How does a small protein grip a site that mixes the polar backbone of a strand edge, greasy side chains and scattered charges? Each asks for different chemistry, and one fold must present all of it in register. That is the problem posed by the HupH hydrogenase expression protein from Chromatiaceae, approached here with a 63-residue minibinder. Every structure and every verdict on binding here is computed, and none is measured.

The target sequence: MSGSDQIPVSIESSASCSGKPRDYGNARAVLGQIRHALERLIASGEETRIDLNAMPFGPGDLEHLTNCLGTGEVQASVEALGPTRIQETAIPGVWLVDYLNAENQRLTLHIEIANVPQILCPQPQDLALAIDRLDARLDGTPAPNTPPLSS

The starting binder: EKLYIKMKIEINLGGKKRTLEYEAEAPEDEEDIEEYIEKRNEMIAIFFIFLLEAKKLRRLRRQ

This is the structural model for those sequences.
């Protein structure tokens, strides 16, 4: 009579039906993608971006993945038209990039496999300009209002 | 209704933190978005240099 118990009965007759395999399977699949992407980064410098919002994670699945990746030494934030938070994982070349809107609501979460995540990569012309500014500081020429680099 | 450029990078090398922060108000006129983007791009380049220097220090510590 409690038909809901019969219908939602998790049939244990096949082990693959007993739980939430998507919670673990999706995290494991992403770890496999990261390994393959690291191989490409090492072999050719090819960078990879994985959009975690496009994946059907279940409760706890994302936390499991981020726990497996761990926390590295670099963290950064860029807030210009909304905050972006960047965290190096414990795996060199693997980064978590959290894009938020102005109300601090997550828009998307990416894994980037790269030496430096794309949001922190200057365009070539901007980098040449930065070098010119550093050179001007070394020559004693007054620089524009640029915050000092501290160490 | 203020517009900001806020950037922070923090690097923790063996328990010693190195931090670079930048914060400035953008031009009040939102039609000056090009200048706002140029400021952000300039700071990204400086942060990139800061990150490269920190990676160099990290490599030297491991030797």
């Amino acid at each position: 009579m409690s038909g809901s118990d019969q219908i939602p009965v998790s049939i244990e007759s096949s082990a693959s039906c007993s739980g939430k395999p998507r919670d673990y399977g999706n995290a494991r699949a992403v770890l496999g993608q990261i390994r393959h992407a690291l191989e490409r980064l090492i072999a050719s410098g090819e960078e990879t971006r994985i959009d975690l919002n496009a994946m059907p994670f279940g409760p706890g699945d994302l936390e499991h993945l981020t726990n497996c990746l761990g926390t590295g030494e670099v963290q950064a934030s860029v807030e210009a038209l909304g905050p972006t938070r960047i965290q190096e994982t414990a795996i060199p070349g693997v980064w978590l990039v959290d894009y938020l809107n102005a109300e601090n609501q997550r828009l998307t979460l990416h894994i980037e496999i790269a030496n430096v995540p794309q949001i922190l990569c200057p365009q070539p012309q901007d980098l040449a300009l930065a070098i010119d500014r550093l050179d001007a500081r070394l020559d004693g020429t007054p620089a524009p209002n640029t915050p000092p680099l501290s160490s | 209704e203020k517009l900001y450029i806020k950037m922070k990078i923090e690097i923790n090398l063996g328990g010693k933190k190195r931090t670079l922060e930048y914060e400035a108000e953008a031009p009040e006129d939102e039609e000056d978005i090009e200048e706002y983007i140029e400021k952000r791009n300039e700071m990204i380049a400086i942060f990139f240099i800061f990150l490269l220097e920190a990676k160099k220090l990290r490599r030297l510590r491991r030797q």

In the starting model, the binder's first strand runs alongside a target strand, with binder Lys6, Lys8, Glu10 and Asn12 making backbone hydrogen bonds to target Glu79, Ser77, Gln75 and Glu73, respectively. The binder's helix lies across the neighbouring surface. Each variant carries mutations in the best binder so far, the incumbent, and is judged against it.

## Methionine at position 9

What happens when we change Ile9 to Met in the first strand? The result is a predicted gain. Isoleucine touches target Val74 and Ala76, whereas methionine touches Ala76 and Leu120. Its longer, unbranched chain probably helps by reaching beyond the target's strand to a helical residue. This variant becomes the incumbent.

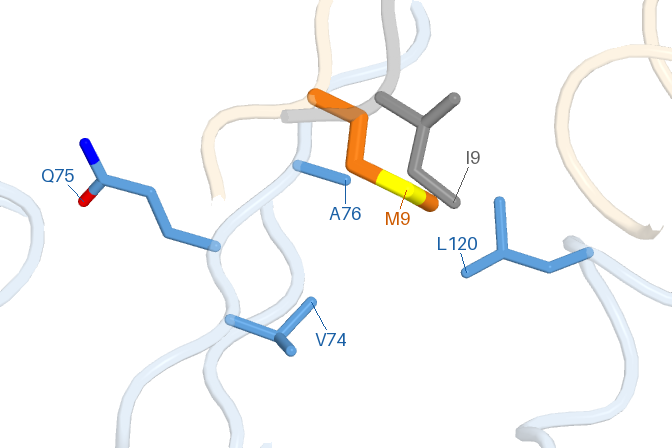
Ile9 to Met, with the old side chain gray, the new one orange, and target Val74, Gln75, Ala76 and Leu120 blue. Throughout, dashed lines are the polar contacts of just the one model drawn; only those that persist from model to model count as bonds in the text.

## Arginine at position 6

Does Lys6 to Arg, one positive residue for another, make a difference? Predicted binding stays about level, and the incumbent stands. Arginine gives up lysine's packing against target Glu79 but keeps the backbone hydrogen bond, which suggests that the backbone matters more at this strand position.

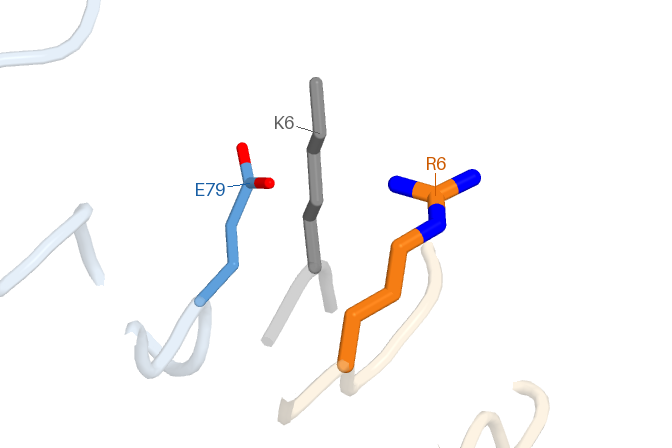
Lys6 to Arg beside target Glu79.

## Arginine at position 45

And if arginine goes into the helix, as Ala45 to Arg? This is predicted to diminish binding sharply. Alanine sits against target Pro122, while the variant cannot be placed reliably on the target. Although target Asp126 offers an opposite charge nearby, there is probably too little room for so long a side chain. Ala45 stays.

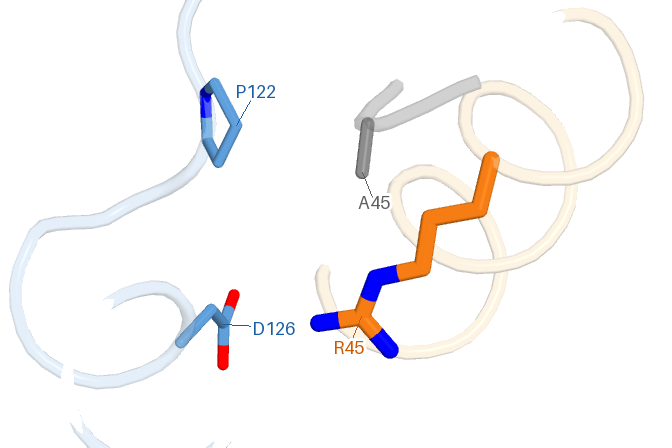
Ala45 to Arg, superimposed on the earlier pose, with target Pro122 and Asp126.

## Tryptophan at position 51

What does a larger hydrophobic residue do, with Leu51 to Trp? It brings a large predicted loss and is dropped. From the helix, leucine contacts target Val74, Trp95 and Val116. Tryptophan loses Val116, and binder Lys55 loses its hydrogen bond to the backbone of target Asn115. The broad, rigid ring seems to fit this space less well.

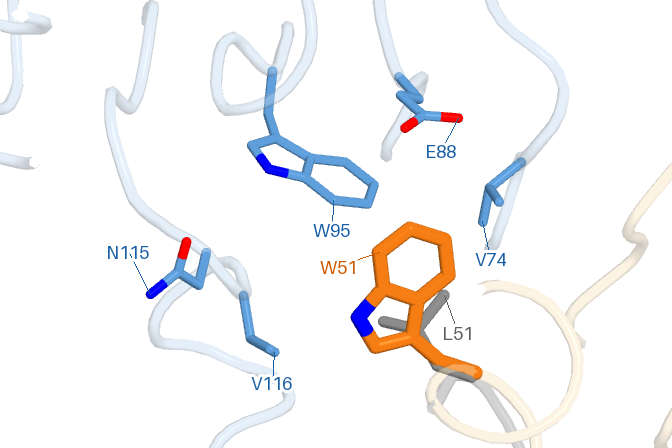
Leu51 to Trp, the old binder overlaid on the new pose, with target Val74, Glu88, Trp95, Asn115 and Val116.

## Methionine at position 48

One helical turn away, how does Phe48 to Met fare? There is no appreciable predicted change, so Phe48 remains. Both side chains rest against target Val116 and Pro122, suggesting that an aromatic ring is optional. Binder Glu38 gains a salt bridge to target Arg133, and binder Lys55 a hydrogen bond to target Asn115, with no net benefit.

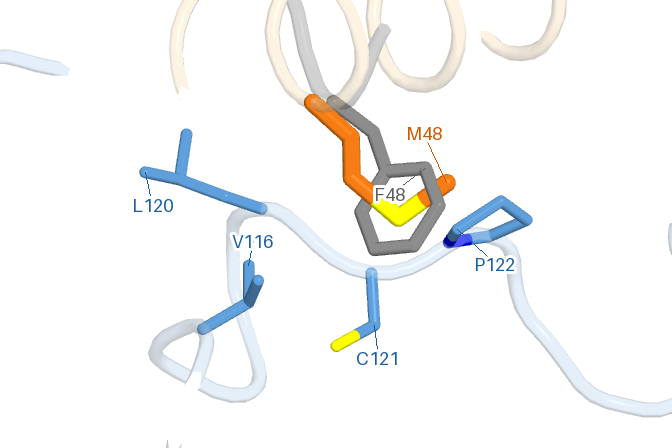
Phe48 to Met among target Val116, Leu120, Cys121 and Pro122.

## Positions 6, 10 and 51

What should we expect from Lys6 to Thr, Glu10 to Lys and Leu51 to Asp together? The predicted loss is severe, and the incumbent holds. The original strand residues pair with target Glu79 and Gln75, and binder Leu51 meets a nonpolar patch, but the variant has no dependable bound arrangement. Burying aspartate's charge in that patch is a plausible cause, though the mutations cannot be separated.

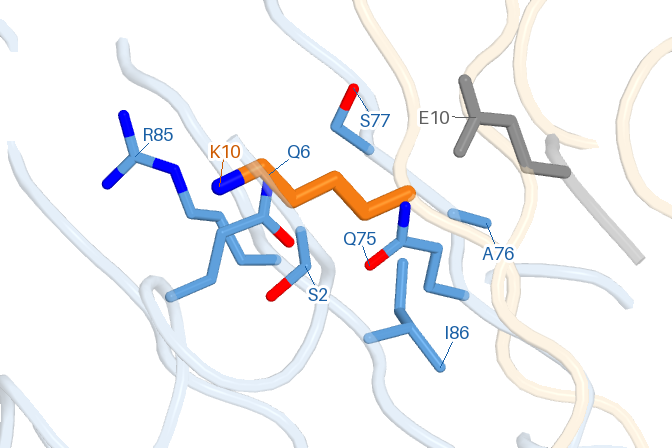
Glu10 to Lys, superimposed on the earlier pose, with nearby target residues including Gln75, Ser77 and Arg85.

## Positions 3, 13 and 44

Where do Leu3 to Ile, Leu13 to Arg and Ile44 to Tyr take us? They are predicted to diminish binding, and none is kept. Binder position 3, in a loop, loses a glancing contact with target Leu81, while the strand's Arg13 lies more fully against target Glu73. On the helix, Tyr44 keeps target Leu120 but exchanges Pro122 for Val78. Binder Lys55 also leaves target Asn115 for a salt bridge with Glu88. Losing the proline contact may matter, but this variant does not isolate it.

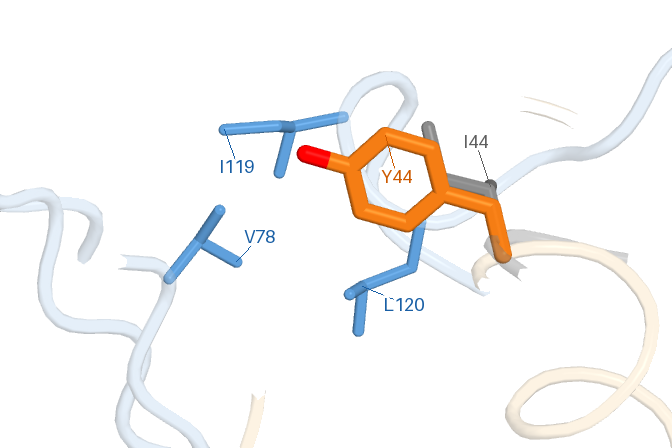
Ile44 to Tyr, the old binder overlaid on the new pose, with target Val78, Ile119 and Leu120.

## Leucine at position 55

What comes of Lys55 to Leu, further along the helix? Neither a gain nor a loss is predicted, and the incumbent stays. The hydrogen bond to the backbone of target Asn115 disappears, and leucine only grazes target Val74. That bond looks dispensable, so its loss alone is unlikely to explain the earlier setbacks.

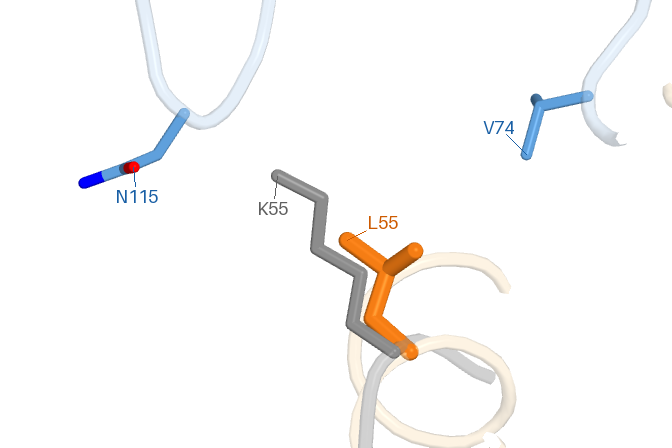
Lys55 to Leu, the old binder overlaid on the new pose, near target Val74 and Asn115.

## Positions 8, 12 and 55

How about Lys8 to His and Asn12 to His, joined by Lys55 to Thr? This gives a predicted loss and is set aside. The histidines preserve the strand's backbone bonds to target Ser77 and Glu73, while Thr55 makes no lasting contact. Since leucine gives up the same bond to target Asn115 without penalty, the contacts leave this result unexplained.

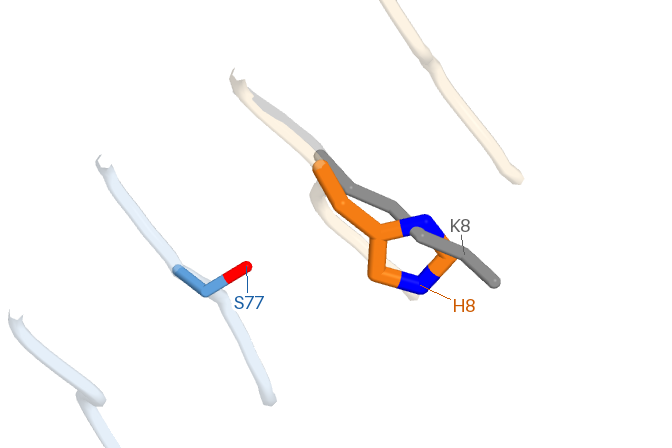
Lys8 to His opposite target Ser77.

## Histidine at position 7

What does Met7 to His do on its own? It is predicted to diminish binding greatly, so Met7 stays. Methionine lies against target Val78. Histidine keeps that contact, touches target Glu79 and hydrogen-bonds to its backbone, while binder Ile5 and Phe47 pick up contacts too. But binder Lys6 loses its backbone bond to Glu79, and binder Met9 loses target Leu120. The polar ring may compete with the strand pairing, at a cost the new contacts cannot repay.

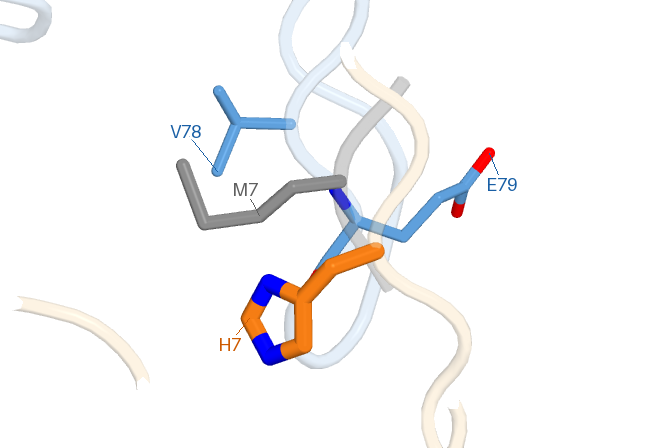
Met7 to His, the old binder overlaid on the new pose, with target Val78 and Glu79.

## Lysine at position 48

Lysine is long and flexible like methionine, so how does Phe48 to Lys compare? A large predicted loss follows, and the incumbent is retained. Phenylalanine covers target Val116 and Pro122, but with lysine no trustworthy complex emerges. Because methionine is tolerated, the likely trouble is a charge pressed against a nonpolar surface.

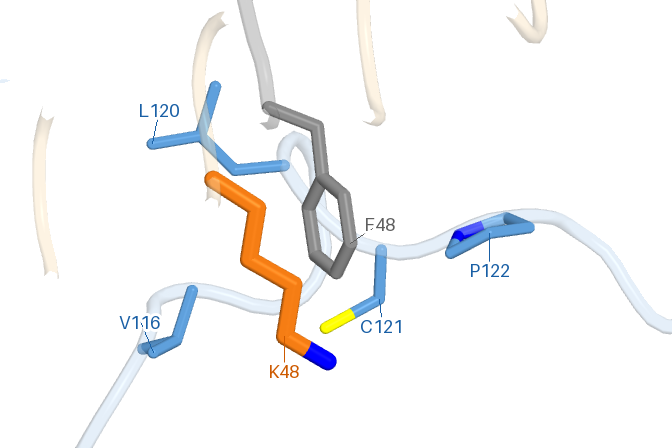
Phe48 to Lys with target Val116, Leu120, Cys121 and Pro122.

## Leucine at position 5

Does moving a methyl branch, as in Ile5 to Leu, register? Predicted binding is essentially unchanged, and Ile5 stays. Isoleucine only brushes target Val78 and Glu79, and leucine brushes just Glu79. Neither seems to contribute much from this end of the strand.

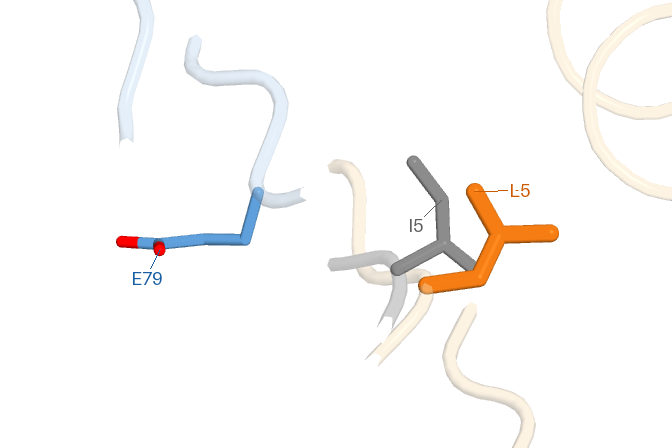
Ile5 to Leu, the old binder overlaid on the new pose, beside target Glu79.

## Positions 41, 48 and 51

What if the helix takes Asn41 to Lys, Phe48 to Val and Leu51 to Ile? The combination is predicted to diminish binding steeply and is discarded. In the incumbent, Asn41 skims target Asp126, while Phe48 and Leu51 share target Val116. The variant's placement is too uncertain to read. Valine and isoleucine branch close to the backbone and may fill the patch poorly, although the new lysine could also be responsible.

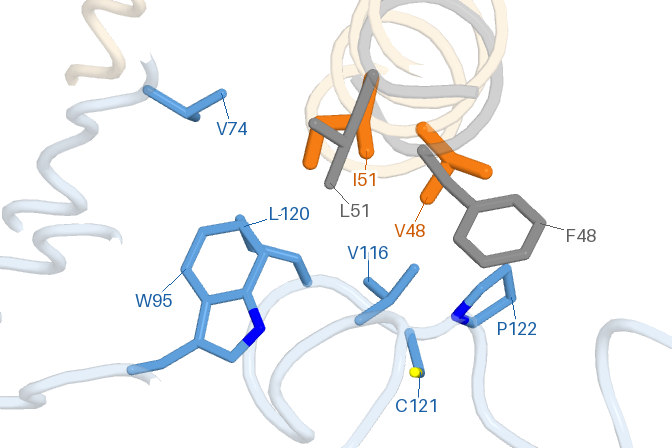
Phe48 to Val and Leu51 to Ile, superimposed on the earlier pose, with target residues including Val74, Trp95, Val116 and Pro122.

## Positions 4, 45 and 55

Which way do Tyr4 to Ser, Ala45 to Ser and Lys55 to Gln tip the balance? The prediction hardly moves, leaving the incumbent in place. On the strand, Ser4 makes only light contact with target Glu79 and Ala80, where tyrosine leans on Glu79. Binder Ser45 touches target Pro122 and now Asp126, and Gln55 keeps the bond to target Asn115. Tolerance of serine fits the idea that position 45 needs something small.

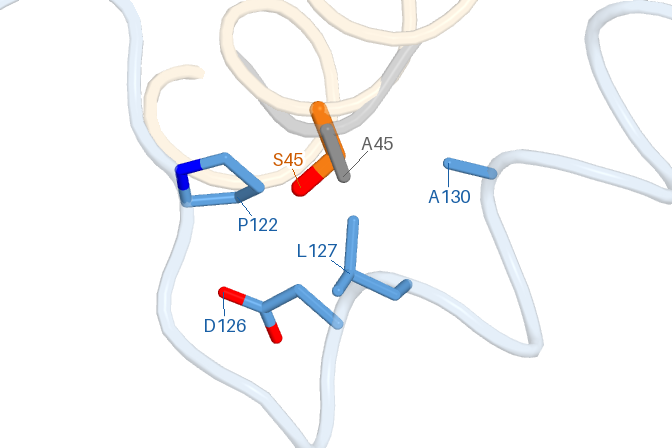
Ala45 to Ser, the old binder overlaid on the new pose, with target Pro122, Asp126, Leu127 and Ala130.

## Positions 10, 11 and 36

What follows from Glu10 to Ile, Ile11 to Thr and Tyr36 to Phe? Together they are predicted to boost binding, and all pass into a new incumbent. Binder Ile10 keeps the backbone bond to target Gln75 and replaces glutamate's additional hydrogen bond with packing. Thr11 touches target Val74 as isoleucine does, and binder Leu13 settles against target Glu73. Helix position 36 has no consistent contact before or after. A snugger fit along the strand is a reasonable inference, but no single mutation can claim the credit.

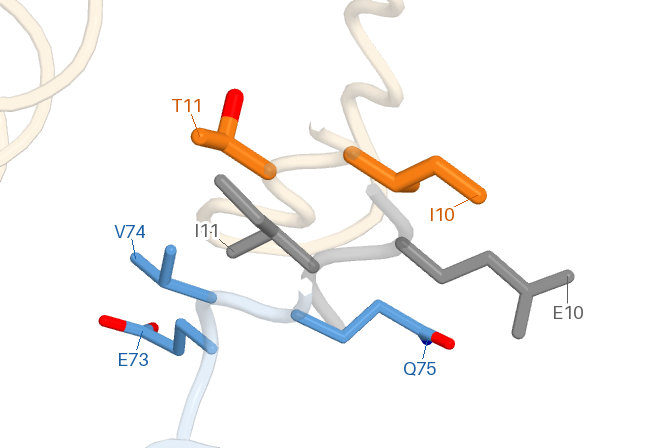
Glu10 to Ile and Ile11 to Thr opposite target Glu73, Val74 and Gln75.

## Positions 9, 11 and 55

How does this incumbent respond to Met9 to Arg, Thr11 to Leu and Lys55 to Tyr? The predicted loss is large, and none carries forward. Beforehand, binder Met9 nestles among target Val74, Ala76 and Leu120, Thr11 meets target Val74, and Lys55 bonds to target Asn115. Afterward, no reliable binding geometry remains. A charge in methionine's nonpolar niche is the chief suspect, though it is never tested alone.

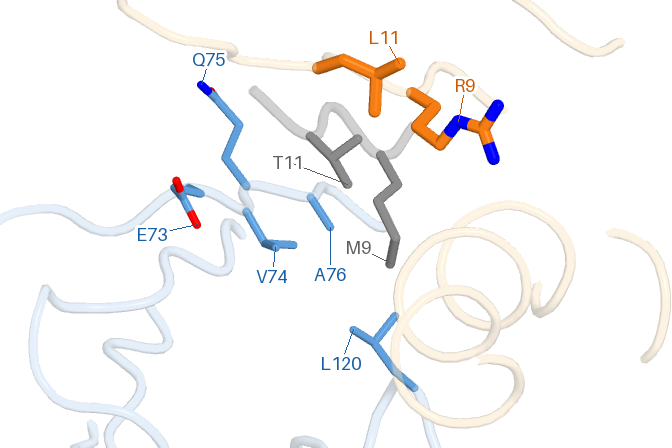
Met9 to Arg and Thr11 to Leu, superimposed on the earlier pose, with target Glu73 through Ala76 and Leu120.

## Valine at position 58

What is the effect of Arg58 to Val, toward the helix's C-terminal end? It is predicted to diminish binding markedly, so Arg58 stays. Arginine forms salt bridges with target Glu73 and Glu88, while valine finds no stable partner and the binder shifts. Binder Lys55 moves from target Asn115 to Glu88, apparently a poor substitute for an arginine engaging both acids.

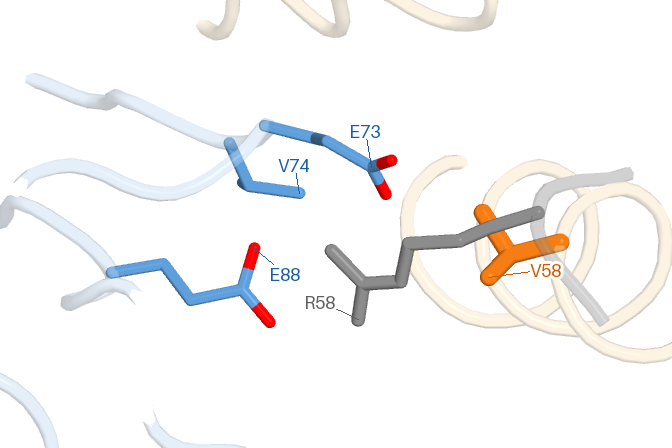
Arg58 to Val near target Glu73, Val74 and Glu88.

## What the target asks of a binder

The best design carries Ile9 to Met, Glu10 to Ile, Ile11 to Thr and Tyr36 to Phe. It shows a large predicted gain over the start, with a confidently modelled interface.

Its sequence: EKLYIKMKMITNLGGKKRTLEYEAEAPEDEEDIEEFIEKRNEMIAIFFIFLLEAKKLRRLRRQ

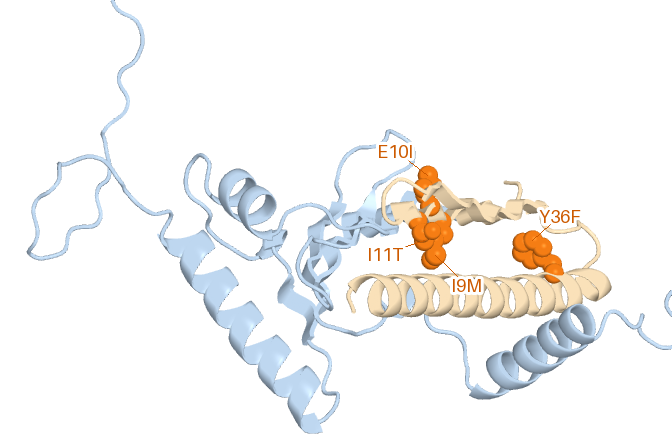
The final complex, with the target pale blue, the binder pale orange and the side chains that differ from the start as orange spheres.

The predictions favor a binder strand whose positions 6, 8, 10 and 12 pair through their backbones with the target's edge from Glu79 to Glu73. Between these, they favor nonpolar side chains at 7 and 9: methionine rather than histidine against target Val78, and methionine reaching target Leu120. Binder Ile10 and Thr11 are supported only as a group with Phe36.

On the helix, they favor a small residue at 45 against target Pro122, phenylalanine or methionine at 48 over target Val116 and Pro122, and leucine at 51 among target Val74, Trp95 and Val116. Binder Ile44 completes this hydrophobic face, and Arg58 pairs with target Glu73 and Glu88. Binder positions 4, 5, 6 and 55 allow some latitude.

They disfavor charge within the hydrophobic face, oversized side chains at 45 or 51, disturbed strand pairing and removal of the arginine at 58.